# Nanobody replacements against an Acidihalobacter lipocalin-like protein

The target is a lipocalin-like domain-containing protein from Acidihalobacter.

Target sequence: MRAWYRGFGLLGLLGALLLGGCAAHNPLLGQWTFERYSGGGDLGSVLGGLAAPFSKGTTVEFTSSTMIVSQGDQKSRIAVDHYDIKGNRVTVWLKSTPSVIRAETYVVSDDGQSISHELAGSGMNEVFTRKPGA

Starting nanobody, numbered sequentially along the chain: QVQLQESGGGLVQAGGSLRLSCTYSGQVSSILAVGWFRQAPGKERETVATIRFSDDSTQYADAVKGRFTISRDNAKDTVYLEMNSLKPEDTAVYYCASVQRLGPGSLKFNWGQGTQVTVSS

Structure prediction before any mutation:
């Protein structure tokens, strides 16, 4: 298990306090539920069908130190090395193994209620929505 | 990286049979599923058949049920589409594609180049 830290979205736990410029606001923090695929044109619609069993029912939580992926009874915890925040574009650097780091980039919607993540090799995006109450 | 190569397309008379092959190579242990797709002239692309690698469960489009069979040969790293009782409306470019898991919450698609199937009346 690589869960080193736990945290909630800045709006849920620390939003009112974090008014200073010392820590960048990370709009990716919190819990998200897979909603749909988007993009990819005609191929995207048929590829969504192929991928659906492997994305449906997925939730993702981002904390300051951990990405937690849940599907059914399975839960995977991946340590976050760091976040690179450029406005609504957030890249999470994940420690896949002690020596391997991978990057995943998410675009957060203007209202903070959805994120999109491009599936490599397709032009499609996985679209997630923020879980209520998180 | 996973690569896919289709073969077995061609010209066949109505009522005939063909077998398509989709050979995959590279990081094949990360493949979750393979599907066959088709696009006829002037039509949108559609799913034909899929096979899940964990349990070999299959799905078929209604238009091909009972006529087409998807299967897998793990020893040859190949997924087949057996097409029987072919009809002119089966004429299309047939593509295979795979979905691959790169890690938790991370999927990738890989494509073949397509193979033409033409069914003459």
């Amino acid at each position: 298990m690589r869960a080193w830290y736990r945290g909630f979205g800045l709006l849920g736990l620390l939003g009112a306090l974090l008014l200073g410029g010392c820590a960048a606001h990370n709009p990716l923090l919190g819990q998200w539920t897979f909603e749909r695929y988007s993009g990819g044109g005609d191929l995207g619609s048929v590829l969504g069908g192929l991928a659906a069993p492997f994305s449906k029912g997925t939730t993702v939580e981002f904390t300051s130190s951990t990405m937690i992926v849940s599907q059914g009874d399975q839960k995977s915890r991946i340590a976050v090395d760091h976040y690179d925040i450029k406005g609504n574009r957030v890249t999470v650097w994940l420690k896949s193994t002690p020596s391997v780091i991978r990057a995943e980039t998410y675009v957060v919607s203007d209202d903070g209620q959805s994120i999109s993540h491009e599936l490599a090799g397709s032009g499609m995006n996985e679209v997630f929505t923020r879980k209520p109450g998180a | 990286q996973v690569q896919l190569q289709e073969s077995g397309g061609g010209l066949v008379q109505a009522g005939g049979s063909l077998r398509l092959s989709c050979t995959y190579s590279g990081q094949v242990s990360s493949i979750l599923a393979v599907g066959w797709f088709r696009q006829a002239p002037g039509k949108e692309r559609e799913t034909v058949a899929t096979i899940r690698f964990s349990d070999d469960s299959t799905q078929y489009a209604d238009a091909v049920k009972g006529r087409f069979t998807i299967s897998r040969d793990n020893a040859k790293d190949t997924v087949y589409l057996e097409m029987n009782s072919l009809k002119p409306e089966d004429t299309a470019v047939y593509y295979c594609a795979s979905v691959q898991r790169l890690g938790p919450g991370s999927l990738k698609f890989n494509w073949g180049q397509g193979t033409q199937v033409t069914v003459s009346s």

All structures and binding outcomes here come from computation, and none has been measured.

## CDR3 and its surroundings

Due to G105→L in the binder's CDR3, the predicted interaction is undermined. Glycine only grazes the target, whereas leucine reaches target V60, M67, V69 and F128. However, binder P104, S106 and F109 lose their hydrogen bonds to target R102, E104 and A120, respectively, which may outweigh the nonpolar gain. The starting design remains the parent.

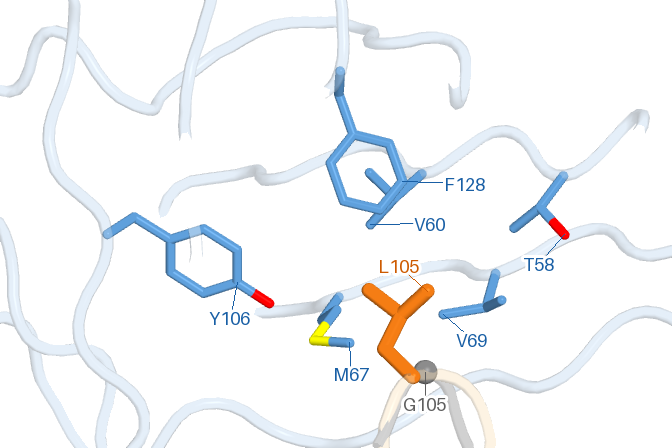
G105→L near target V60, M67, V69 and F128, with the old side chain gray, the new one orange and target residues blue. Dashes in these pictures mark polar contacts in a single prediction; the discussion ignores those that don't recur across predictions.

If the binder undergoes L107→M, its complex is expected to form less readily. The parent's leucine rests against target F54, and the mutant cannot be placed reliably. Methionine is also nonpolar, but its flexible, unbranched chain may fit less well.

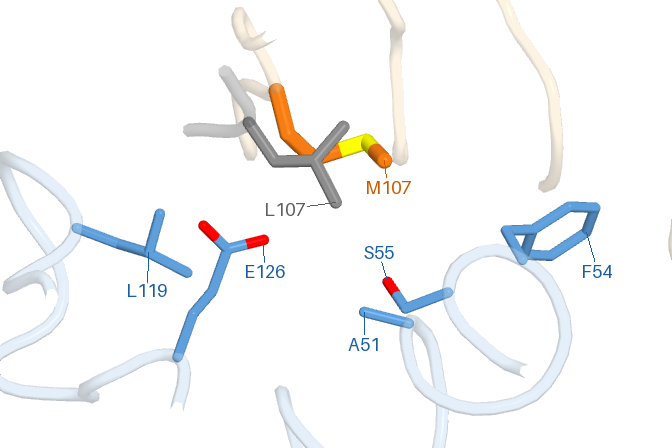
L107→M beside target A51, F54 and L119.

After G105→R, the modelled binder holds the target much more loosely than the parent does. Glycine lies lightly against target V69, H117 and E126, while the arginine mutant's placement is uncertain. Despite the nearby glutamate, a long, charged side chain probably suits this partly nonpolar site poorly.

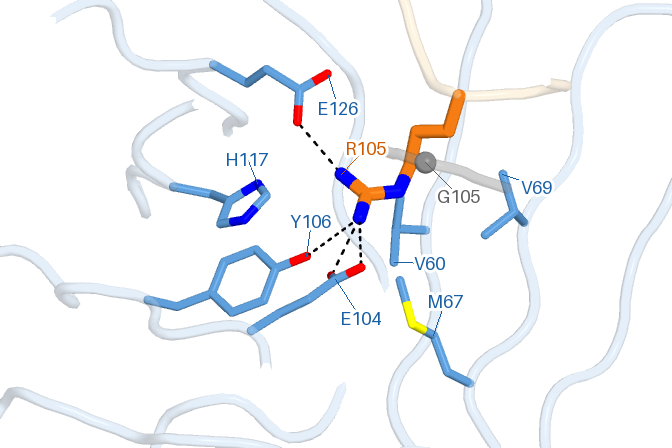
G105→R among target V60, M67, V69, H117 and E126.

The predicted grip of the S98→F, S106→A mutant loosens sharply, and no dependable binding geometry emerges. Alanine lacks the hydroxyl for binder S106's hydrogen bond to target E104, and phenylalanine adds bulk where S98 skims target L50. Either replacement could be responsible.

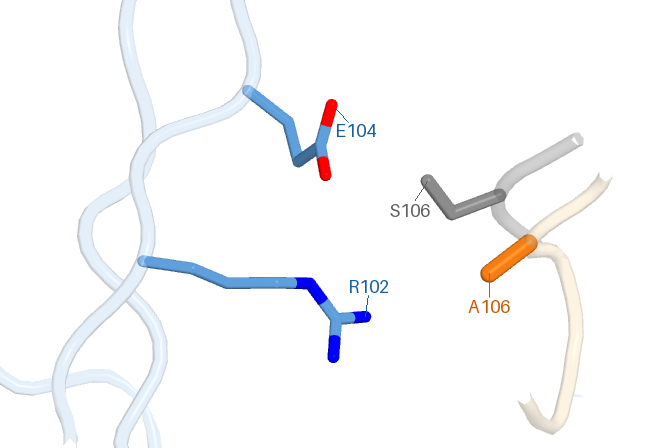
S106→A next to target R102 and E104.

## CDR1, CDR2 and the target's helices

Predicted binding under L32→W in CDR1 is severely impaired. Leucine lies against target F54, but the tryptophan mutant has no well-defined position on the target. The larger ring system may not fit beside F54, which binder A33, V99 and L107 also contact.

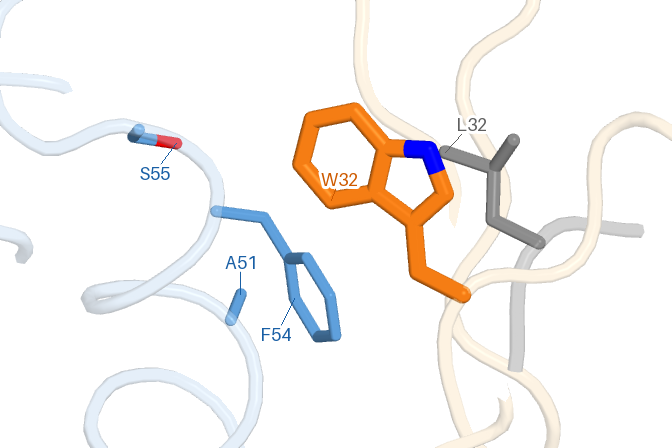
L32→W beside target A51, F54 and S55.

Due to T50→R and S98→F together, the computed interaction is weakened. Both original binder residues lie by target L50, with threonine making the firmer contact. Added charge or bulk could disturb this nonpolar contact, but the mutant's geometry is too uncertain to assign a cause.

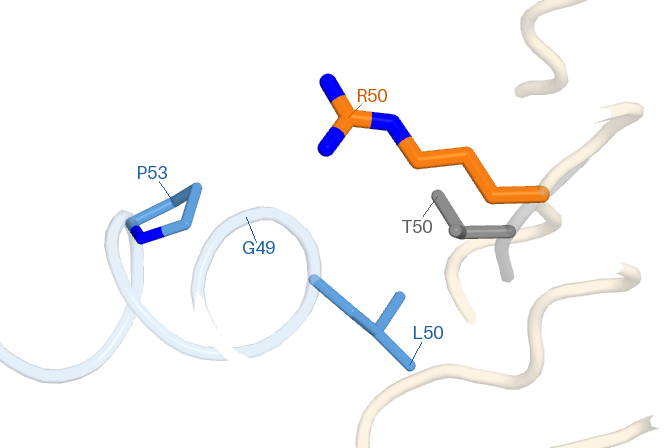
T50→R near target G49, L50 and P53.

## CDR3 positions 104 and 109

If the binder undergoes F109→W, the complex is predicted to form far less readily. Phenylalanine nestles among target L47, A51, L119, S122 and M124, and its backbone hydrogen-bonds to that of A120. The mutant cannot be positioned with confidence, suggesting that this pocket does not accommodate a larger ring.

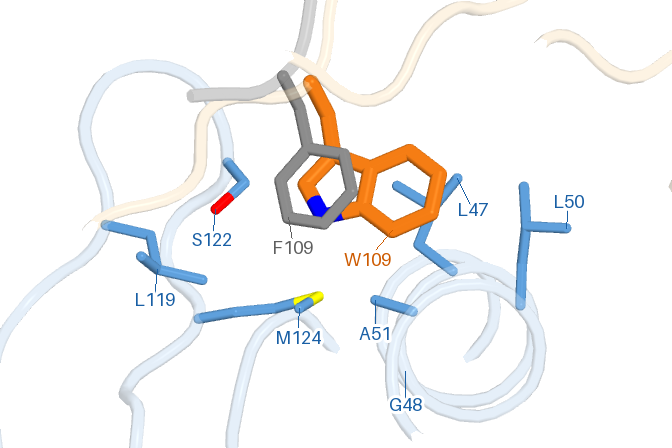
F109→W among target L47, A51, L119 and M124.

After P104→Y, the binder is expected to hold on more loosely than the parent. Proline contacts target V69, S76 and I78, with a backbone hydrogen bond to R102. Tyrosine keeps only I78 of these, adding target L94 and a hydrogen bond to E104. Binder S106 and F109 lose their bonds to target E104 and A120, so the loop may be displaced.

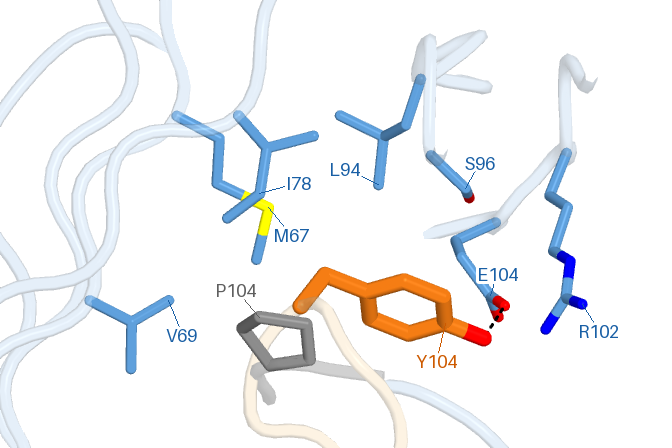
P104→Y near target I78, L94, R102 and E104.

The modelled grip of the P104→I, F109→L mutant loosens greatly, leaving its placement in doubt. Isoleucine removes proline's backbone constraint beside target I78, and leucine offers less surface to the pocket by target L47 and M124. Their effects cannot be separated.

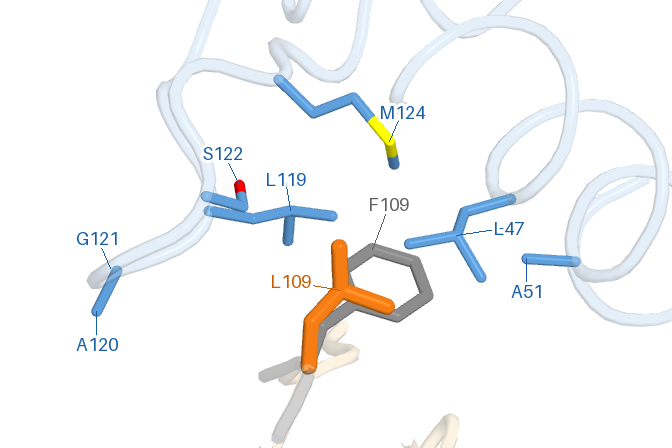
F109→L among target L47, A51, L119 and M124.

## Contacts across the CDRs

Predicted binding under R52→Y and G105→L is improved, and this mutant becomes the parent. Binder R52 contacts target P53, whereas tyrosine also reaches F54, an apt partner for an aromatic ring. Leucine again meets target V60, M67, V69 and F128.

Binder T50 loses target L50, and the backbone bonds to target R102 and A120 disappear, but binder S106 keeps its bond to E104. Since G105→L alone is unfavorable, tyrosine appears to tip the balance in this background. It is not tested without the leucine.

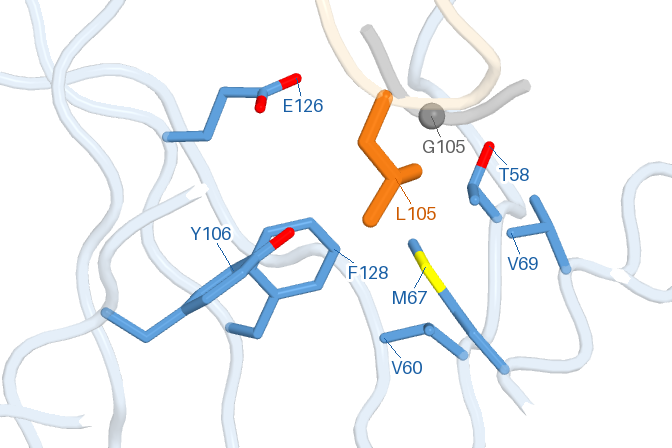
G105→L among target V60, M67, V69 and F128.

Due to P104→F, the modelled interaction is undermined. In the new parent, proline touches target V69 and I78, while phenylalanine contacts only S76. As with tyrosine, a large ring seems a poor substitute for compact, rigid proline.

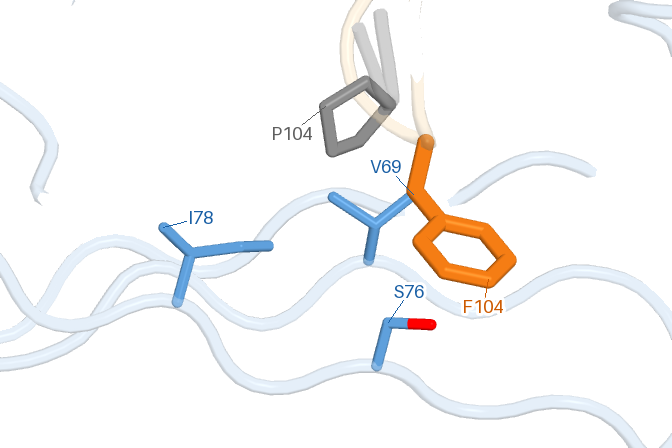
P104→F near target V69, S76 and I78.

If the binder undergoes L32→W and Y52→R, its complex is expected to form much less readily. Both replacements alter residues that contact target F54, and no reliable arrangement is found. L32→W is already strongly unfavorable in the starting design, so the cost of restoring arginine is unclear.

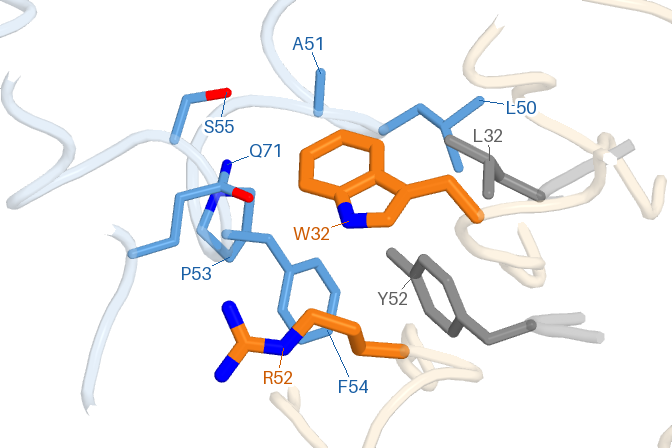
L32→W and Y52→R around target P53 and F54.

After A97→T and L107→I, the binder is predicted to hold on about as tightly as the parent, which is retained. Threonine firms up alanine's faint contact with target L50. Isoleucine brushes target Y37 and A51 but gives up leucine's light contacts with F54, S55 and L119. Binder E44 and R45 gain target D42 and binder V99 gains A51, while binder F109 loses L119. These shifts may offset one another.

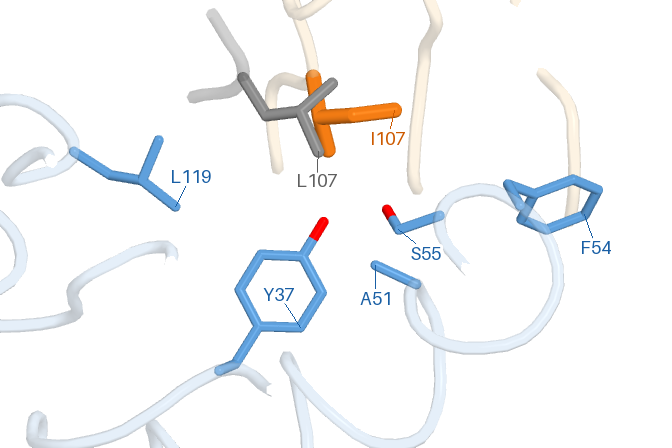
L107→I near target Y37, A51, F54 and L119.

The computed grip of the G35→N mutant loosens markedly. This CDR1 glycine only just reaches target L50, and the model cannot settle on a placement with asparagine. A polar side chain may crowd the space that the target's leucine occupies.

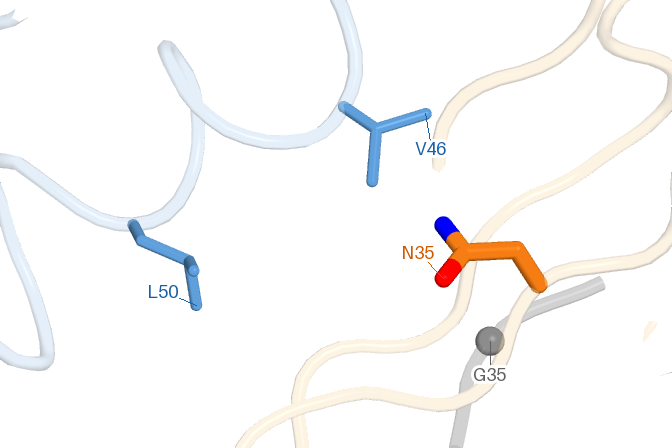
G35→N near target V46 and L50.

Predicted binding under Y52→V and S98→F is heavily impaired. Valine retains target F54 but loses P53, and phenylalanine makes no lasting contact in place of serine's slight one with L50. Binder T50 regains target L50, but binder V99 loses F54, and binder E44 approaches the like-charged target D42. Every mutant containing S98→F fares poorly, although that replacement is never isolated.

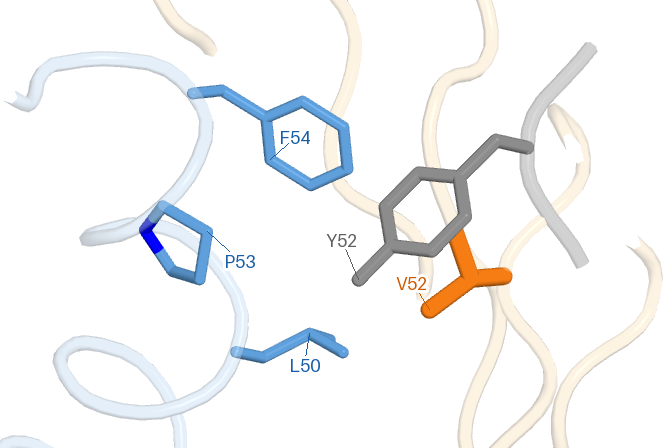
Y52→V beside target L50, P53 and F54.

Due to D56→G in CDR2, the predicted interaction is reinforced, and the mutant becomes the parent. Neither residue makes a persistent contact with the target, although binder L105 gains target Y106. The contacts do not explain how this distant replacement helps. Altered loop flexibility or the loss of a negative charge could contribute.

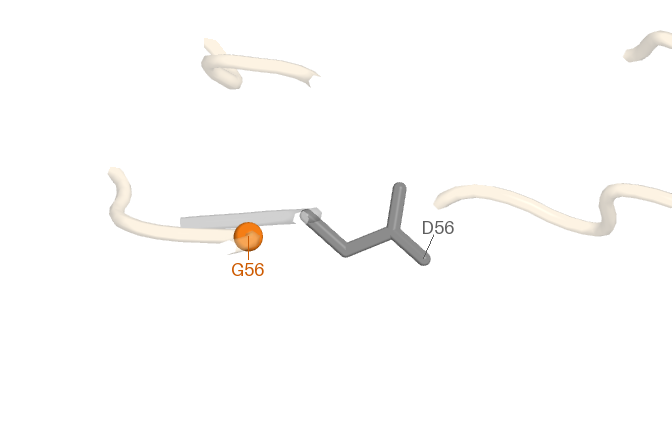
D56→G, with no target residue close enough to be drawn.

## CDR3 against the target's strands and loops

If the binder undergoes L105→K and F109→V, the complex is predicted to form far less readily. Lysine keeps leucine's contacts except target M67, adding salt bridges to E104 and E126 and hydrogen bonds to Y106 and H117. Valine retains only target L47, losing the rest of phenylalanine's pocket and the backbone bond to A120.

Binder R101 and P104 gain contacts, but binder Y52, S106 and W111 lose target P53, E104 and L43, respectively. An underfilled pocket and the cost of burying a charge are both plausible causes.

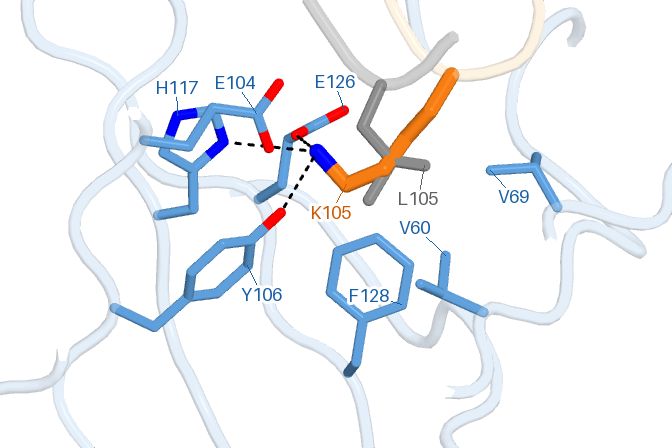
L105→K among target E104, Y106, H117 and E126.

After G103→D and P104→L, the modelled binder holds on much more loosely than the parent. Aspartate turns glycine's marginal contact with target R102 into a salt bridge, and leucine trades proline's contact with target I78 for V69 and S76. Binder R101 gains a hydrogen bond to the backbone of target F54. Binder L105 gains target R102 but loses V60, V69 and Y106, suggesting that the pair reshapes the loop at the expense of its nonpolar contacts.

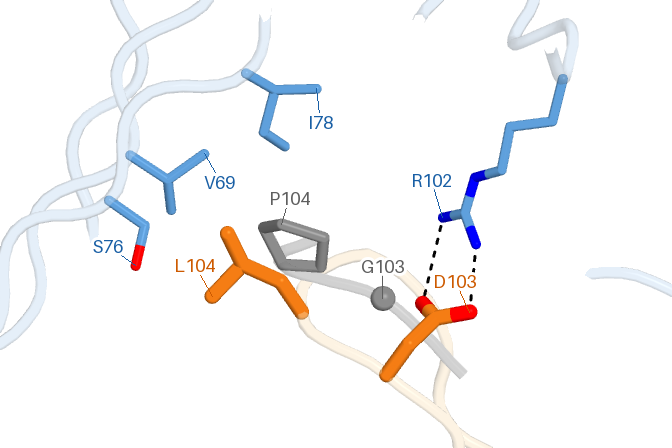
G103→D and P104→L near target V69, S76, I78 and R102.

## The interface as a whole

The best design carries R52→Y, D56→G and G105→L. Its predicted binding is far better than that of the starting design, with moderate confidence in the modelled interface.

Final sequence: QVQLQESGGGLVQAGGSLRLSCTYSGQVSSILAVGWFRQAPGKERETVATIYFSDGSTQYADAVKGRFTISRDNAKDTVYLEMNSLKPEDTAVYYCASVQRLGPLSLKFNWGQGTQVTVSS

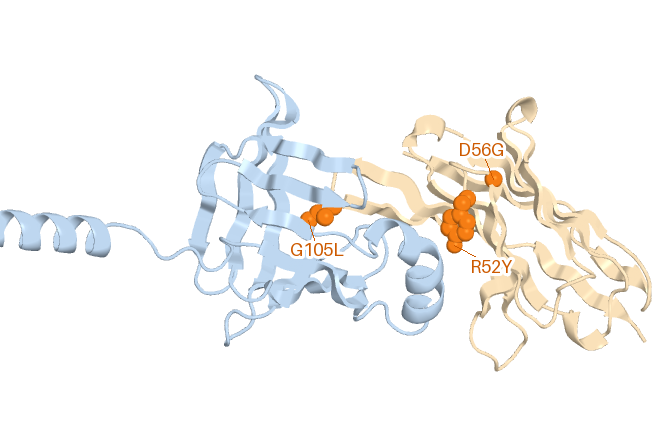
The whole final complex, with the target pale blue, the binder pale orange and side chains that differ from the start as orange spheres.

The predictions favor a largely nonpolar binder surface along the target's helices. Binder L32, A33, Y52, V99 and L107 surround target F54, with the tyrosine ring also covering P53. Framework residues F37, R45 and W111 together cover target L43, V46, L47 and L50.

In CDR3, they favor phenylalanine at 109 for the pocket formed by target L47, L50, A51, L119, S122 and M124, and proline at 104 beside target I78. Leucine at 105 suits target V60, M67, V69, Y106 and F128, although its benefit is seen only alongside binder Y52. Binder S106 supplies a hydrogen bond to target E104, while the backbone bonds to target R102 through binder L102, and to A120 through L107 and F109. Away from the contact surface, glycine is preferred to aspartate at binder position 56.

The predictions argue against tryptophan at binder positions 32 and 109, asparagine at 35, aromatic rings at 104, arginine at 105 and methionine at 107. Phenylalanine at 98 and smaller side chains at 109 are also suspect, though tested only in combinations. The mutants that add salt bridges while giving up nonpolar contacts are predicted to bind much more weakly, so the modelled preference is for close nonpolar fit with the CDR3 hydrogen bonds in place.